# Shaping a minibinder against a MarR family regulator

Our target is a DNA-binding transcriptional regulator of the MarR family, from Actinomycetes. The site is mostly helical, with a short loop alongside, and we approach it with a two-helix minibinder of 64 residues.

Target sequence: MSGAMGWSGMPEQQPDGHGIVEPSTRIAYLVRMLANALNQQVEQALRPVGLTQAQLAALGQLAICAEGWLSGAELGRRAGITAQGMSTALAGLQSRGLVERGPHPSRGRVIRVWITEDGRRLLERAQRLTAPVDMRATALLSVDEQRQLREFLLRAMAGVGVQAPGTEETA

Starting binder: MTNEEQLEMVDGEIEFAEEEFKRALESGDKEKIKQARQALIETIELKILIEARIKREEEEEEEE

The predicted pose of the binder on its target:
Amino acid sequence: MSGAMGWSGMPEQQPDGHGIVEPSTRIAYLVRMLANALNQQVEQALRPVGLTQAQLAALGQLAICAEGWLSGAELGRRAGITAQGMSTALAGLQSRGLVERGPHPSRGRVIRVWITEDGRRLLERAQRLTAPVDMRATALLSVDEQRQLREFLLRAMAGVGVQAPGTEETA
Amino acid sequence: MTNEEQLEMVDGEIEFAEEEFKRALESGDKEKIKQARQALIETIELKILIEARIKREEEEEEEE
């Protein structure tokens, strides 16, 4: 056994981090940083109307639904939030007169949720308040770069099992 | 969306931010006024960023 040379055997470890990856080289880390910043800025932008992001999502889904109403379960699914989160969001919206609830006339225990006129007006204002946040996220990108980024993000979303916006119909 | 359409859109958002600032002033609420003023400033800064990017693109197209 002559390991005296010290050159045979296990691969040597590199001195520059020993397998630790600089976090900023990972695209997923950058996406999470951007998403966190955007969420914070959206929350800030929504303060004048007193809406949470969950409440904004619920109003948005109700405003575009074809039947004019959705169940709480369907709202949660479309908004991508838990049933508890949607229940909390709807309670707050209802207390402000922004949505209403009522039994479905023929579907057993289904509870319909629909947006009110006041809800539509507040949604419109909220969408205007948050529009600059969206524009700022891509303000430094050319038109072509914005197009490419959208494509890359959609492909990355598919890779992790997230559905592209607008690909589901009313269930 | 073209560069021209982006500039038109941000101009519309500046007008909206001006309207929100007027609403805040009418309320007399110091915190609402502060927030609305900051949002207006930031929207104007957004336009400046977009204009600067467009100018750089035009200069790059002309460079040697």

Every structure and every effect on binding here is computed, not measured.

At the outset, the binder's first helix follows the target from Arg125 to Met135. Its second reaches the target's Gln44 and Pro48, crosses Arg136 and meets the loop from Ala139 to Ser142. Each mutant is built from, and compared with, the current lead, our best design so far.

## Along the two helices

We begin with K32L and Q35F, and computed binding stays about level. On the second helix, Leu32 reaches the target's Pro48, where lysine had no steady partner. Phe35 gives up a hydrogen bond to the target's Gln44 backbone and rests against Gln44, Ala45 and Pro48. Gain and loss may cancel, and the starting design remains the current lead.

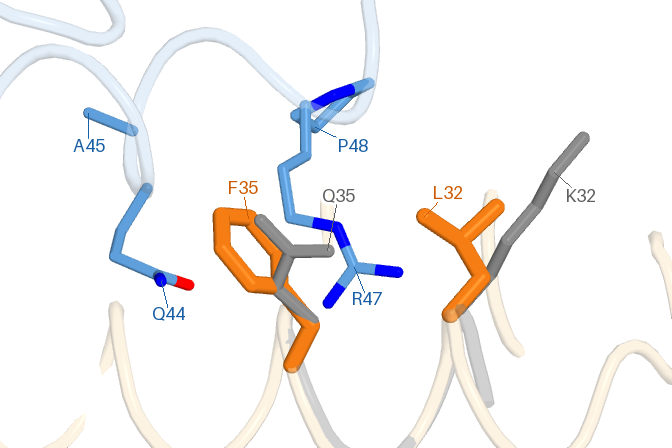
Q35F and K32L beside target Gln44, Ala45 and Pro48, with old side chains gray, new ones orange and target residues blue. Dashes in these pictures mark polar contacts in a single prediction; the text counts only contacts that most of the models share.

Next come A17F and E57D, and predicted affinity is higher. On the first helix, Ala17 made no lasting contact, whereas phenylalanine covers the target's Leu129 and Pro132, a nonpolar surface suited to a ring. Asp57 touches the target's Ser142 as glutamate did. The binder's Gln6 also gains a hydrogen bond to target Gln146, while its Gln35 loses its contacts. The ring is a plausible cause, though untested alone. Both changes enter the current lead.

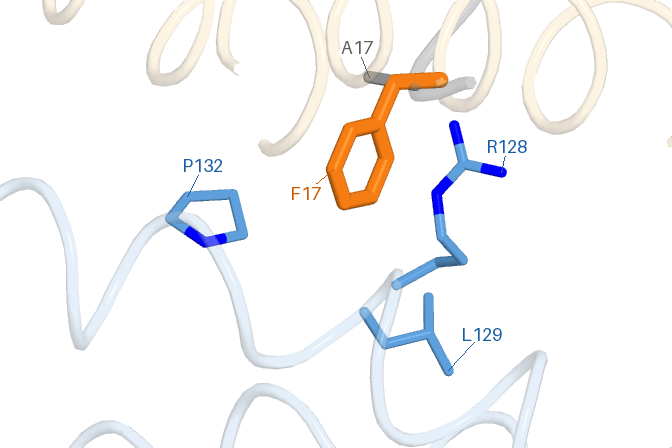
A17F beside target Arg128, Leu129 and Pro132.

With Q6W and E20Y, computed binding goes down sharply. These aromatics replace side chains that formed a hydrogen bond to the target's Gln146 and a salt bridge to its Arg125. Either loss could matter, but the mutant cannot be placed reliably, so its contacts are unknown.

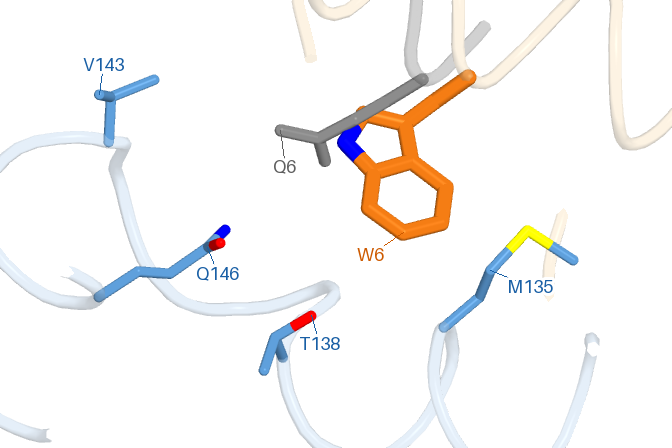
Q6W near target Met135, Val143 and Gln146.

The mutant with V10I and F16K is expected to be a much weaker binder. Val10 lay against the target's Met135, and Phe16 across its Arg125, Arg128 and Leu129. No trustworthy arrangement emerges, though we can suspect that lysine sits poorly between two positively charged arginines.

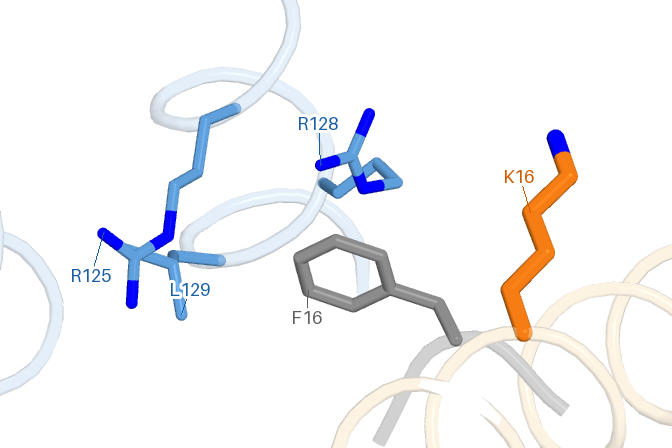
F16K among target Arg125, Arg128 and Leu129.

## Around the target's Arg128 and neighboring loop

Now take M9E with E13L, which outperforms the current lead in silico. Glu13 formed a salt bridge with the target's Arg128. Leucine gives that up, still touches Arg128 and Ala131, and adds Pro132, suggesting that this spot rewards nonpolar fit over charge pairing. Glu9 keeps methionine's contact with the target's Met135. Elsewhere on the binder, Gln35 regains its contacts, while Val10 and Gly12 lose theirs. We cannot separate the two changes, and both carry forward.

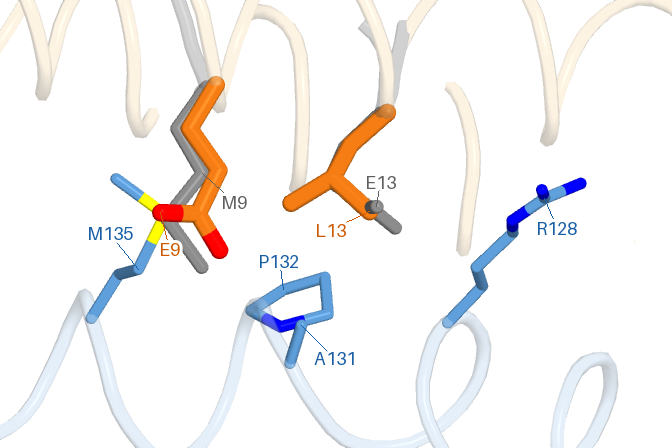
E13L and M9E along target Arg128, Ala131, Pro132 and Met135.

For F16Q with F17V, predicted affinity is far lower. The two rings spanned the target's Arg125, Arg128, Leu129 and Pro132. Polar glutamine and small valine probably cannot cover that surface, although the modelled complex is too uncertain to inspect.

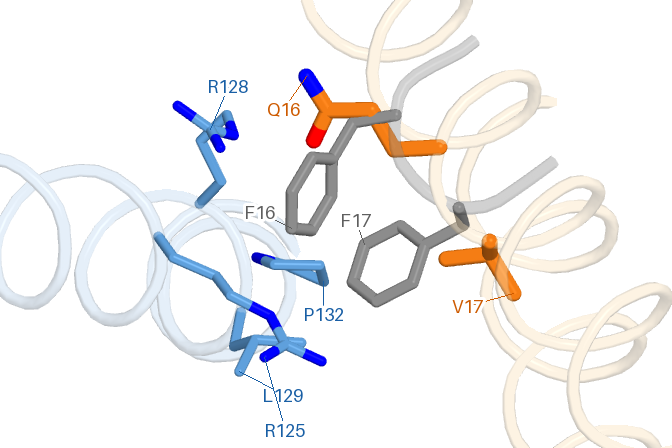
F16Q and F17V beside target Arg125, Arg128, Leu129 and Pro132.

R23E and Q38K leave computed binding essentially unchanged. The binder's Arg23 sat near the target's Arg125, so reversing its charge should relieve repulsion. Yet neither new side chain finds a steady partner, and the binder's Gln35 loses its hydrogen bond. We keep the current lead.

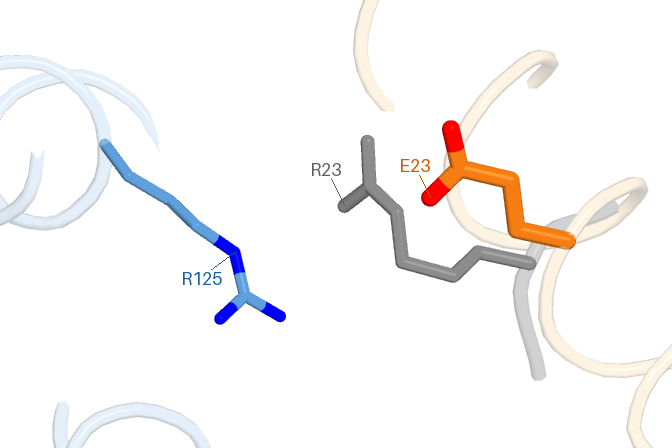
R23E near target Arg125.

Combine F16Y with R53S, and the mutant underperforms by a wide margin in silico. Of phenylalanine's target partners, tyrosine retains only Arg128. On the second helix, Arg53 lay along the target's loop, hydrogen bonding to the backbone of Ala139 and Leu141, whereas short serine keeps just the Ala139 bond. Both regions lose contact, so either may be responsible.

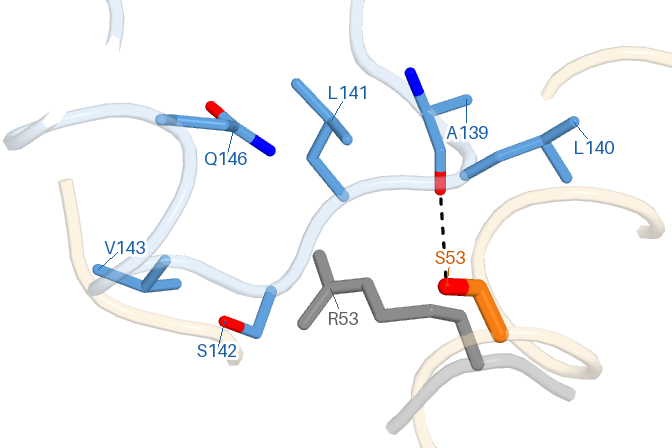
R53S beside target Ala139, Leu140, Leu141 and Ser142.

Pairing L13Q with R23E gives a much lower predicted affinity. Gln13 still touches the target's Ala131 but lets go of Arg128 and Pro132, and Glu23 again has no partner. Since R23E was tolerated in its earlier pairing, losing leucine is the likelier cause.

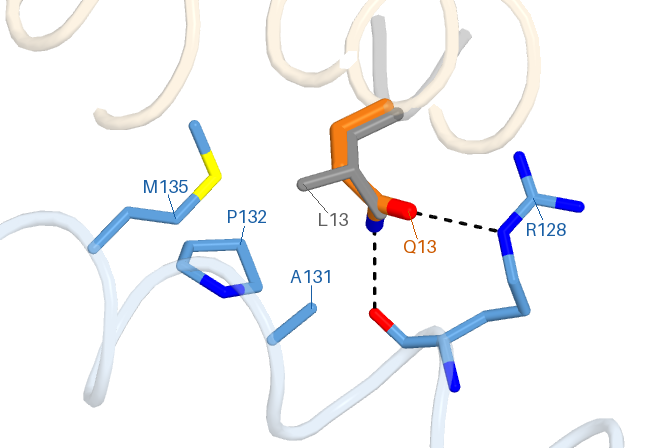
L13Q beside target Arg128, Ala131 and Pro132.

What about L13I with Q35M? Computed binding goes down. Isoleucine keeps the target's Ala131 and Pro132 but misses Arg128, perhaps because it branches closer to the backbone. Met35 rests on the target's Arg47 and Pro48, without glutamine's hydrogen bond to Gln44. Either change could contribute.

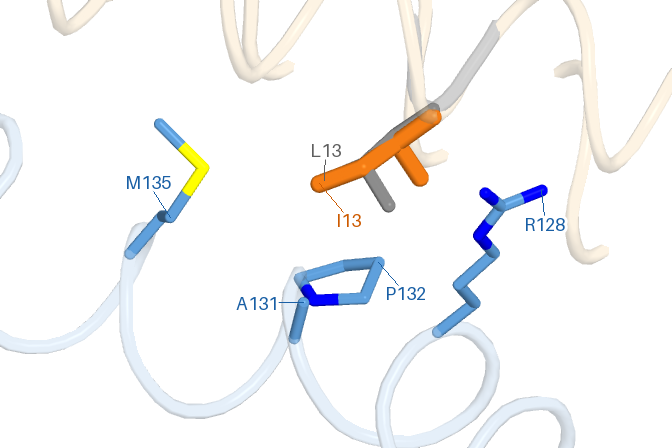
L13I beside target Arg128, Ala131 and Pro132.

L13Q with D57V is expected to make a far weaker binder. It replaces the leucine over the target's Arg128, Ala131 and Pro132, and the aspartate beside its Ser142. There is no dependable placement to examine, but the result fits our earlier suspicion about glutamine here.

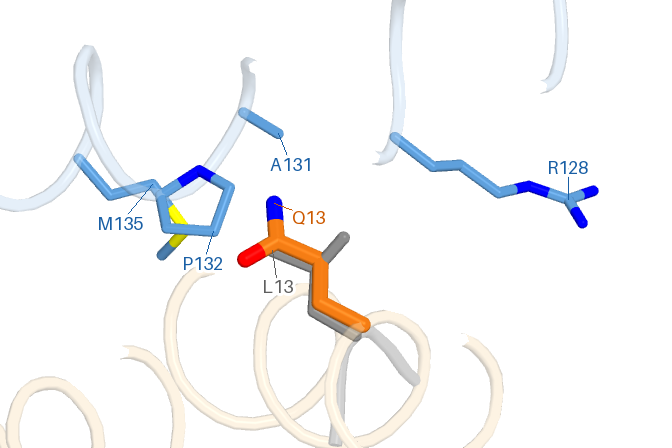
L13Q laid onto the earlier design's pose, near target Arg128, Ala131 and Pro132.

## The target's Met135 and its flanks

With E42Y and L46D on the second helix, predicted affinity is much lower. Glu42 only grazed the target's Arg136, while tyrosine hydrogen bonds to Gln41 and contacts Pro132, Val133 and Arg136. Asp46 gains a salt bridge to that arginine but abandons leucine's contacts with the target's Pro132 and Met135. Putting a charge on this nonpolar patch may cost more than the new interactions return.

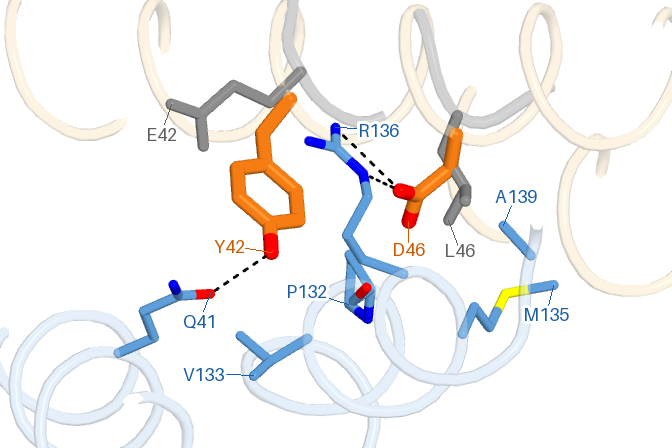
L46D and E42Y near target Gln41, Pro132, Met135 and Arg136.

The N3K and Q6F mutant underperforms heavily in silico. Early in the first helix, Asn3 brushed the target's Val143, and lysine finds no stable contact. Phe6 cannot make glutamine's hydrogen bond and only skims the target's Met135 and Gln146. The binder's Leu49 also loses touch with the target loop, so the damage may extend beyond that bond.

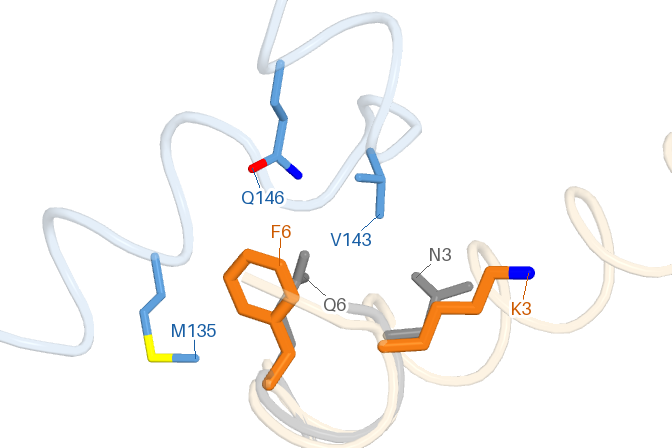
Q6F and N3K near target Met135, Val143 and Gln146.

For Q6E with F16M, computed binding falls steeply. Glu6, though shaped like glutamine, loses the hydrogen bond to the target's Gln146. Met16 holds the target's Arg128 but not Arg125 or Leu129, hinting that a flexible nonpolar chain cannot stand in for the ring. Again, the effects are entangled.

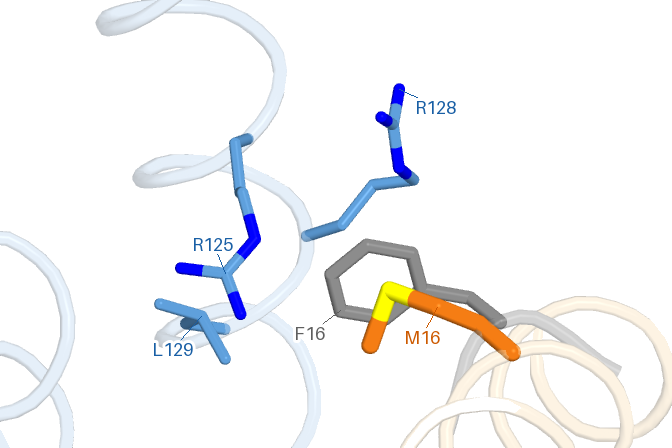
F16M among target Arg125, Arg128 and Leu129.

T2F and I50M give what is expected to be a weaker binder. Near the binder's amino terminus, position 2 scarcely meets the target's Val143 with either side chain. Ile50 lightly touched the target's Met135 and Ala139, and methionine settles against Met135. These contacts do not explain the decline.

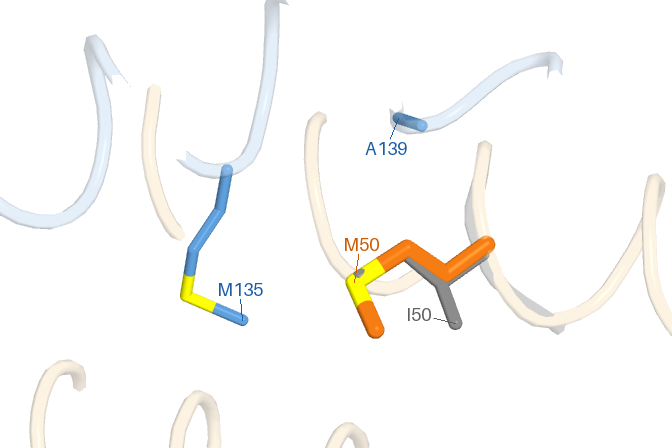
I50M beside target Met135 and Ala139.

With E9D and F17H, predicted affinity is far lower. Asp9 preserves the contact with the target's Met135. His17 keeps the target's Leu129 but loses Pro132, and the binder's Gln35 loses its contacts. The smaller, more polar ring may cover this patch poorly, though we cannot exclude a cost from aspartate.

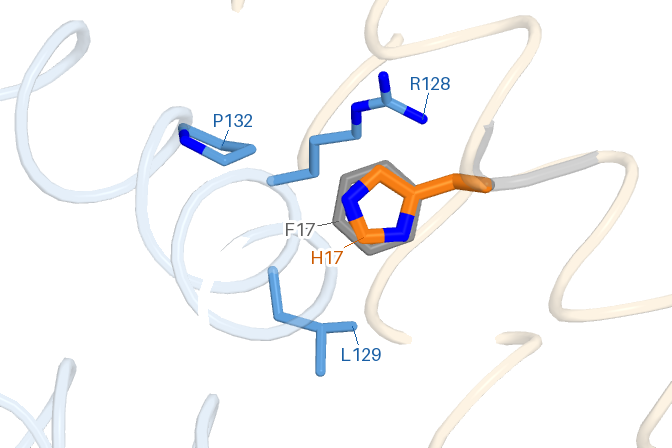
F17H beside target Arg128, Leu129 and Pro132.

## The whole interface

Our best design is the mutant that adds M9E and E13L to A17F and E57D. It is expected to be a much stronger binder than the start, and its interface is modelled with confidence.

Final binder: MTNEEQLEEVDGLIEFFEEEFKRALESGDKEKIKQARQALIETIELKILIEARIKRDEEEEEEE

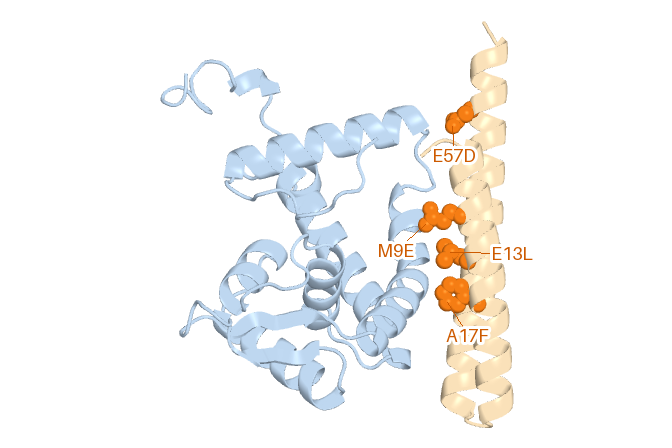
The final complex, with the target pale blue, the binder pale orange and side chains that differ from the start as orange spheres.

So what does this target want? Because the changes come in pairs, preferences at single positions remain inferences. The predictions favor a nonpolar center, with the binder's Leu13, Phe16, Phe17 and Leu46 covering the target's Leu129, Ala131, Pro132, Met135 and neighboring arginines. Around it, they favor keeping the binder's polar links: Gln6 to target Gln146, the long Arg53 to the target's loop backbone, and possibly Glu20 to target Arg125.

Binder positions 23, 32, 35 and 38 look more tolerant. The predictions argue against polar or charged replacements in the center, even one that gains a salt bridge, and against assuming that a close relative, such as tyrosine at 16 or isoleucine at 13, fits equally well.